A leucine exposed on a helix of the target, an acylphosphatase from Bacteroidota, lay at the heart of the binding site, in a hydrophobic patch rimmed by charged side chains. An 89-residue minibinder covering this patch was altered in steps, each made on the best design so far, called the parent. All structures and outcomes here came from a structure prediction model, and none was verified by experiment.

Target sequence: MTKNIIIRVYGRVQGVGFRYYTREMAIKSGITGYVSNEADGSVYIEAEGAQEQLDVFIRLCKEGPARAIVTDFRKFEGTLMNYSSFRIK

Starting binder: NLLSSLDTPEEIEALRKLVKAIAKALGVKLSERHVNMFVDVMREFGPNNLQSGIDFTTSVLKDAPYFPRLGDEDGYGYYYDDDYYYDDQ

Structure prediction before any mutation:
Amino acid sequence: MTKNIIIRVYGRVQGVGFRYYTREMAIKSGITGYVSNEADGSVYIEAEGAQEQLDVFIRLCKEGPARAIVTDFRKFEGTLMNYSSFRIK
Amino acid sequence: NLLSSLDTPEEIEALRKLVKAIAKALGVKLSERHVNMFVDVMREFGPNNLQSGIDFTTSVLKDAPYFPRLGDEDGYGYYYDDDYYYDDQ
């Protein structure tokens, strides 16, 4: 069963390659959706996939790439959008 | 069978050694937090899918612009540092 989750990531997370990292991790784990930089300095993610794939993806996003410093990580249930790919926005 | 549950301190240390060995073979320098992240990824796959967890970890580390390389003096330096250039996808 496909689920949708919303993730908000806070810290030193913009300008460190987080969006590129997130897209590549989504591709590797079979996740569709998108990632964007928000005006408040956070990274916003919508991710769709099976629970097992999402669990792996969540682990990867919690740490981010080497230069990222994640200080807060928030996850919410979202509404299924049926994304066909994973995009950087 | 040391890896039957992936929950004991001995099993977790074995997974840490495995992650470090994969990274070393691929020339990737992982921080302790990223070693622990990949241990958690392998634990998400579970003991019955350990080879899949290894293959996934190897796949991620093979294309590792998000992690420093062994022998790279500025180890956190270049891997699409400015992710603003990749927002067109």

At the start, binder Met37 and Val41 (helix 2) and Phe56 (helix 3) converged on that leucine, target Leu60. The binder's Arg33, Asp40, Glu44, Asp63 and Asp83 formed salt bridges with the target.

## Step 1: Met37 and Tyr80

Glutamate in place of binder Met37, with methionine in place of Tyr80, was predicted to diminish binding sharply. Met37 had rested against target Arg59, Leu60 and Glu63, while Tyr80, in a loop, had no lasting contact. The variant could not be placed reliably. A carboxylate beside a leucine and another glutamate was a likely cause, although the swaps were not separated.

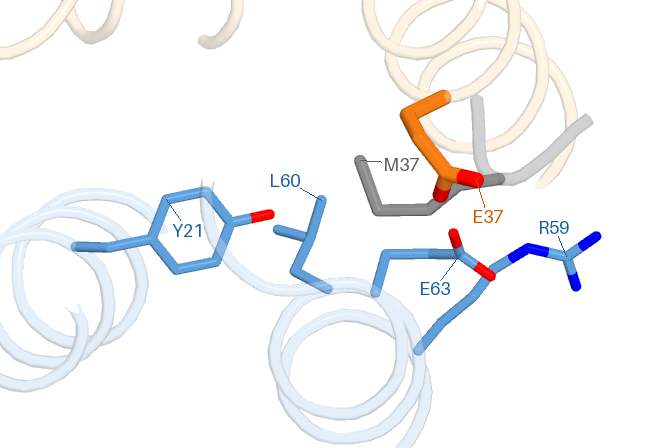
Glutamate (orange) in place of binder Met37 (gray), with target Tyr21, Arg59, Leu60 and Glu63 in blue. In every panel, a dashed line is a polar contact in that particular model; a bond that most other predictions lack is treated as absent in the text.

## Step 2: Met37

With phenylalanine in place of binder Met37, predicted binding was far weaker. No dependable complex emerged, so hydrophobicity alone did not suffice. The space beside target Leu60 may have suited a flexible chain better than a rigid ring.

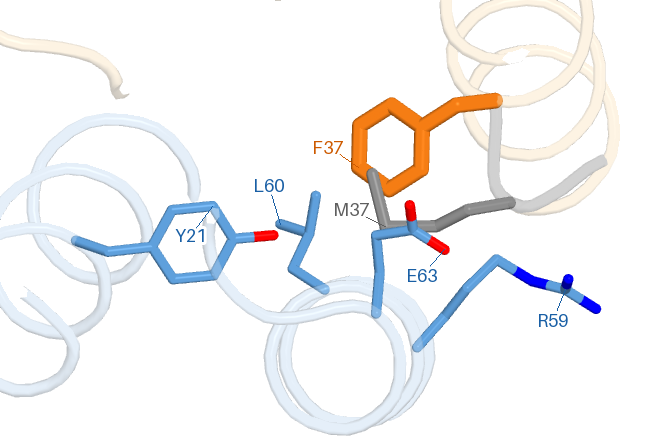
Phenylalanine in place of binder Met37, near target Tyr21, Arg59, Leu60 and Glu63.

## Step 3: Tyr80

Valine in place of binder Tyr80 left predicted binding about the same. Unlike the tyrosine, the valine settled against target Arg67, and binder Tyr79 reached target Tyr20. These added contacts apparently counted for little, and the swap was not kept.

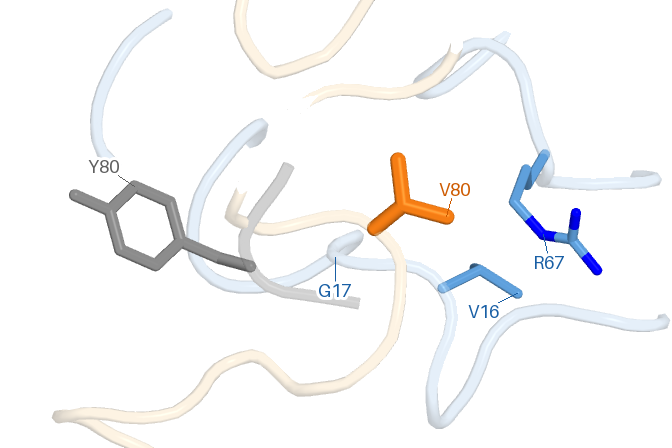
Valine in place of binder Tyr80, with the parent overlaid on the new pose, near target Val16, Gly17 and Arg67.

## Step 4: Pro68

Alanine in place of binder Pro68 made little difference to predicted binding. This loop position largely let go of target Ala66. Packing gained elsewhere, such as binder Phe67 on target Tyr21, may have balanced losses such as binder Phe56 on target Ser29. The parent stayed.

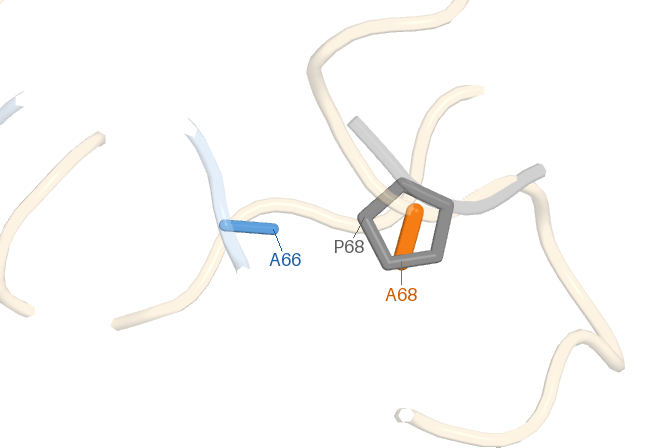
Alanine in place of binder Pro68, beside target Ala66.

## Step 5: Tyr76

With glutamate in place of binder Tyr76, predicted binding was essentially unchanged. The loop tyrosine had only grazed target Arg67, and the glutamate formed no persistent contact despite its complementary charge. The swap was dropped.

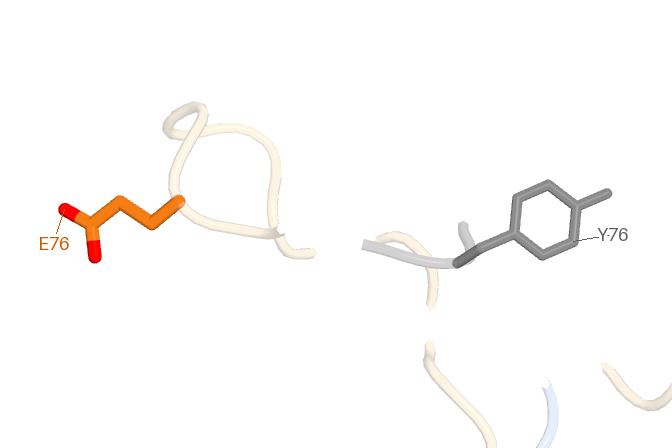
Glutamate in place of binder Tyr76, with the parent overlaid on the new pose and no target residue near enough to show.

## Step 6: Tyr66

Phenylalanine in place of binder Tyr66 was predicted to boost binding, and the variant became the parent. From the loop after helix 3, either ring nestled among target Tyr20, Tyr21, Glu24, Met25 and Pro65, with a backbone hydrogen bond to target Ala66. Elsewhere, binder Tyr86 left target Tyr20, so the contacts did not explain the gain. Possibly the largely nonpolar pocket had stripped water from the tyrosine hydroxyl without offering it a partner.

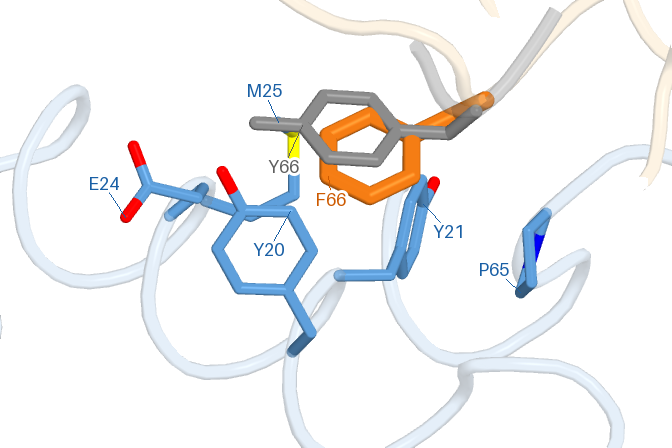
Phenylalanine in place of binder Tyr66, among target Tyr20, Tyr21, Glu24, Met25 and Pro65.

## Step 7: Val41 and Asp63

Leucine in place of binder Val41 and tryptophan in place of Asp63 together made predicted binding much weaker. Val41 had touched target Leu60, and Asp63, in a loop, had paired with target Lys28. The variant's position on the target was uncertain. Crowding by the larger side chains, loss of the salt bridge, or both could have been responsible.

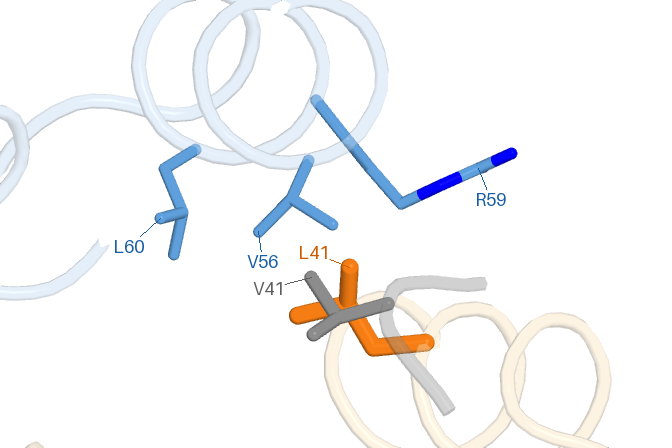
Leucine in place of binder Val41, near target Val56, Arg59 and Leu60.

## Step 8: Pro47

Alanine in place of binder Pro47 had no clear effect on predicted binding. Neither residue engaged the target steadily from this loop. Binder Asp82 gained a salt bridge to target Arg19 without evident benefit, and the parent was retained.

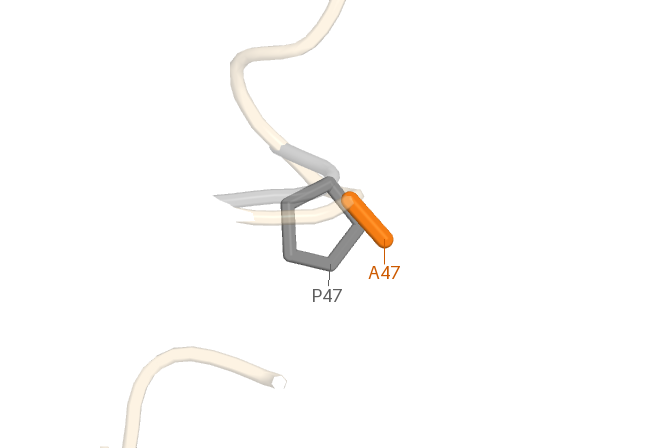
Alanine in place of binder Pro47, with no target residue close enough to draw.

## Step 9: Asp40 and Asp82

With serine in place of binder Asp40 and histidine in place of Asp82, predicted binding held level. The serine, on helix 2, still touched target Arg59 but could not form the salt bridge. The histidine, on helix 4, met target Tyr20, whereas the aspartate had lacked a steady partner. Both effects may have been small, or they may have cancelled. Neither swap was kept.

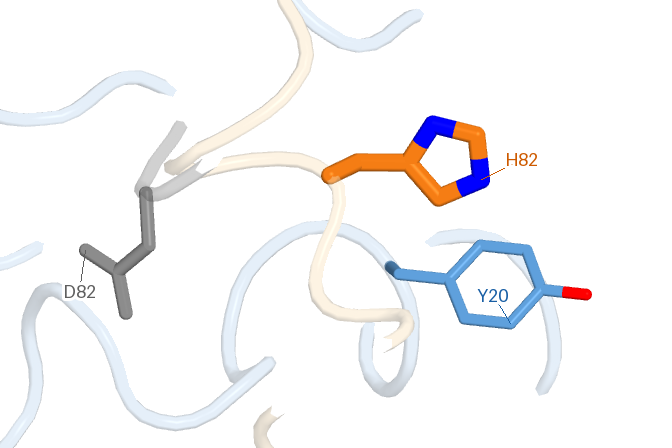
Histidine in place of binder Asp82, with the parent overlaid on the new pose, beside target Tyr20.

## Step 10: Met37 and Val60

Glutamate in place of binder Met37, combined with tyrosine in place of Val60, was predicted to diminish binding greatly. In the parent, Met37 had covered target Leu60 and Glu63, and Val60, on helix 3, had lain against target Met25 and Lys28. As in step 1, no reliable arrangement was found. This cast suspicion on the shared glutamate, though the bulky tyrosine may also have interfered.

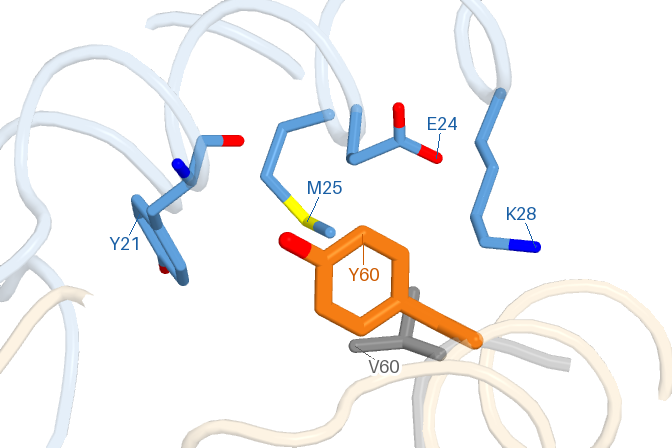
Tyrosine in place of binder Val60, overlaid on the parent's pose, near target Tyr21, Glu24, Met25 and Lys28.

## Step 11: Leu2 and Glu44

With proline in place of binder Leu2 and leucine in place of Glu44, predicted binding was stronger, and both swaps passed into the parent. Glu44, on helix 2, had formed a salt bridge with target Arg59 but also sat close to the negative charge of target Asp55. The leucine lay against target Asp55 and Val56, plausibly relieving repulsion while adding nonpolar contact. Position 2 made no steady contact in either form, making Leu44 the likelier contributor, but it was not tested alone.

Elsewhere, binder Phe45 lost target Val56, while binder His34 and Asp82 gained packing against target Glu63 and Arg19, respectively. A backbone hydrogen bond also appeared between binder Tyr80 and target Gly17.

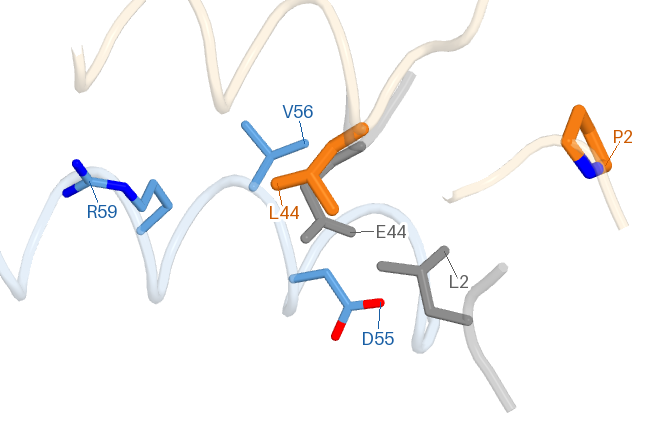
Leucine in place of binder Glu44 and proline in place of Leu2, with target Asp55, Val56 and Arg59.

## Step 12: Asp82

Tyrosine in place of binder Asp82 was predicted neither to boost nor to diminish binding appreciably. In this parent, the aspartate had hydrogen-bonded to the backbone of target Gly17, Phe18 and Arg19 and paired with the Arg19 side chain. The tyrosine instead leaned on target Gly17 and Tyr20, and binder Asp83 switched its salt bridge from target Arg19 to Arg67. The new contacts may have made up for the old, and the parent stood.

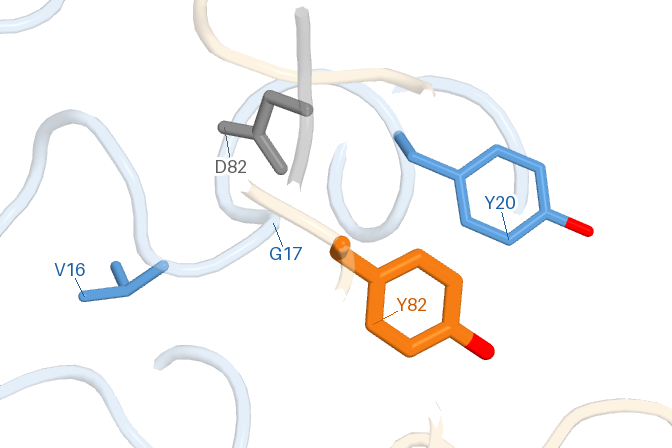
Tyrosine in place of binder Asp82, with the parent overlaid on the new pose, near target Val16, Gly17 and Tyr20.

## Step 13: Asp83

Tyrosine in place of binder Asp83 gave similar predicted binding and was not adopted. This helix 4 position lost its salt bridge to target Arg19 and found no new partner. Binder Tyr79 also lost its packing against target Arg67, and binder Tyr80 its hydrogen bond to target Gly17, suggesting that these contacts contributed little.

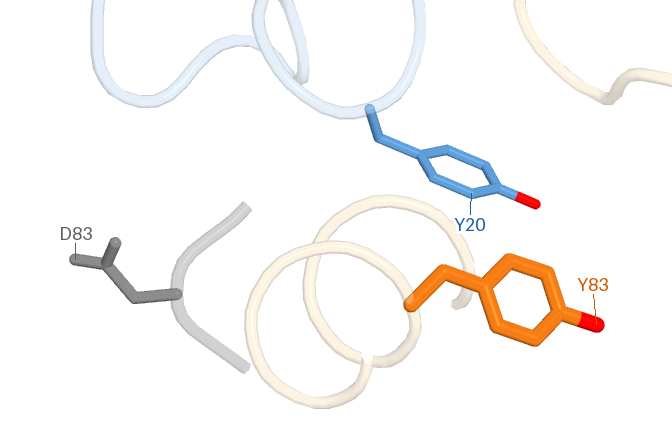
Tyrosine in place of binder Asp83, with the parent overlaid on the new pose, near target Tyr20.

## Step 14: Asp83

With leucine in place of binder Asp83, predicted binding again stayed close to the parent's. The same contacts disappeared, as did the packing of binder Asp82 against target Arg19. The binder shifted, and its Arg33 gained a hydrogen bond to the backbone of target Pro65. The charge at position 83 thus seemed dispensable, and the parent was unchanged.

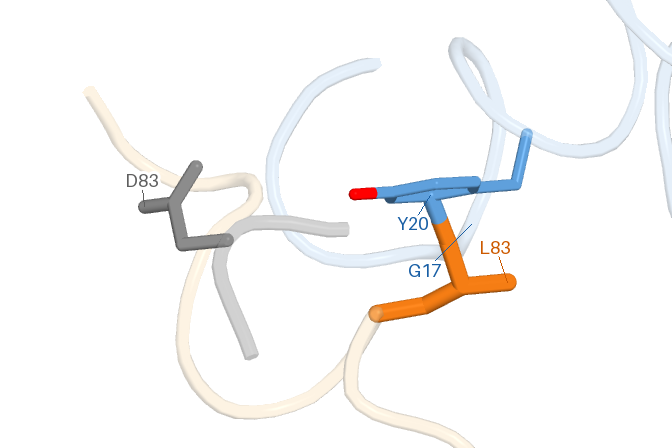
Leucine in place of binder Asp83, with the parent overlaid on the new pose, near target Gly17 and Tyr20.

## Step 15: Arg33

Alanine in place of binder Arg33 left predicted binding roughly where it was. The arginine, on helix 2, had formed a salt bridge with target Glu63 and hydrogen bonds to the backbone of target Glu63, Ala66 and Ala68. The alanine merely brushed target Arg59 and Glu63. The contacts did not account for this tolerance, although polar bonds often barely repay the cost of displacing water. The swap was not carried forward.

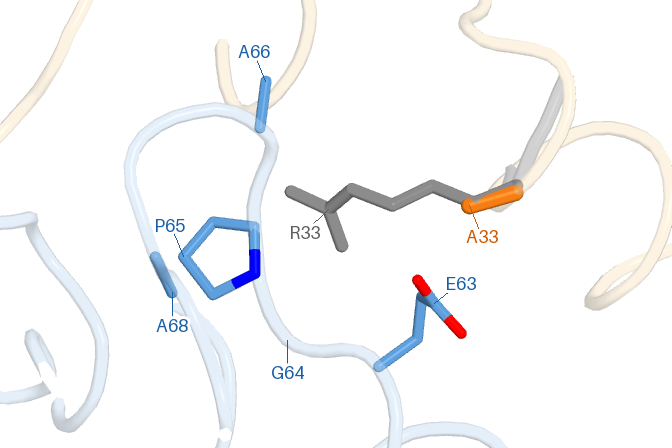
Alanine in place of binder Arg33, near target Glu63, Gly64, Pro65, Ala66 and Ala68.

## Step 16: Met37 and Tyr86

Isoleucine in place of binder Met37, with methionine in place of Tyr86, made predicted binding far weaker. The isoleucine still reached target Arg59, Leu60 and Glu63, but Met86, on helix 4, scarcely met target Ile88, where the tyrosine had rested. Binder Phe38 gained contact with target Leu60, while binder Phe66 lost target Met25 and binder Tyr80 lost its bond to target Gly17. The branched isoleucine may have altered how the binder sat, though a cost at position 86 could not be excluded.

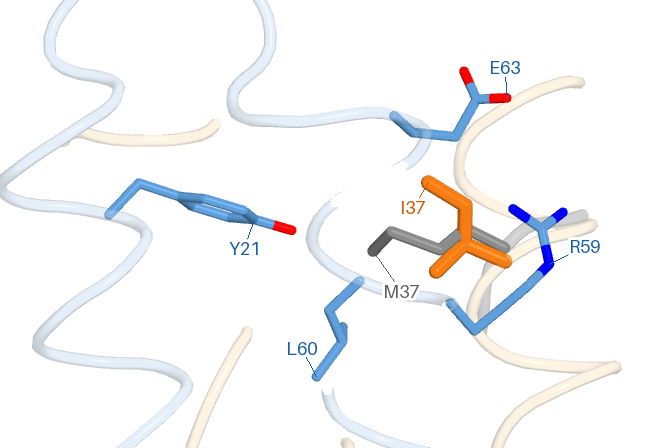
Isoleucine in place of binder Met37, near target Tyr21, Arg59, Leu60 and Glu63.

## The resulting design

The best design was that of step 11, with proline in place of binder Leu2, leucine in place of Glu44 and phenylalanine in place of Tyr66. Its predicted binding was far stronger than that of the starting design, and its interface was modelled with confidence.

Final binder: NPLSSLDTPEEIEALRKLVKAIAKALGVKLSERHVNMFVDVMRLFGPNNLQSGIDFTTSVLKDAPFFPRLGDEDGYGYYYDDDYYYDDQ

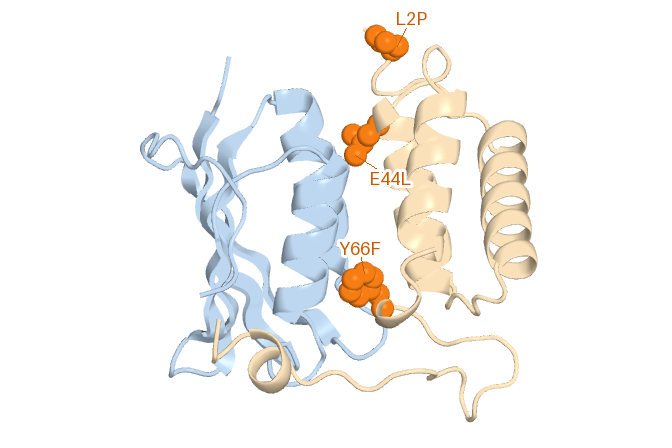
The final complex, with the target in pale blue, the binder in pale orange and the side chains that differ from the start as orange spheres.

The predictions favored a closely fitted hydrophobic core. Binder Met37, Val41 and Phe56 covered target Leu60, and binder Val60 met target Met25 and Lys28, though of these only Met37 was varied alone. Phenylalanine was preferred to tyrosine at binder position 66, in the pocket around target Tyr21. At binder position 44, facing target Asp55 and Val56, leucine appeared preferable to an acid.

Polar contacts at the rim mattered less to predicted binding: binder Arg33, Asp82 and Asp83 were each replaceable, and swaps at loop positions 47, 68, 76 and 80 brought no gain. The predictions argued against disturbing the core. Every variant with a charged, aromatic or branched residue at binder position 37 fared far worse, as did the one that enlarged Val41 while removing the Asp63 partner of target Lys28. They favored keeping a flexible methionine at 37, with compact side chains at 41 and 60 and an acid at 63 as the cautious choices.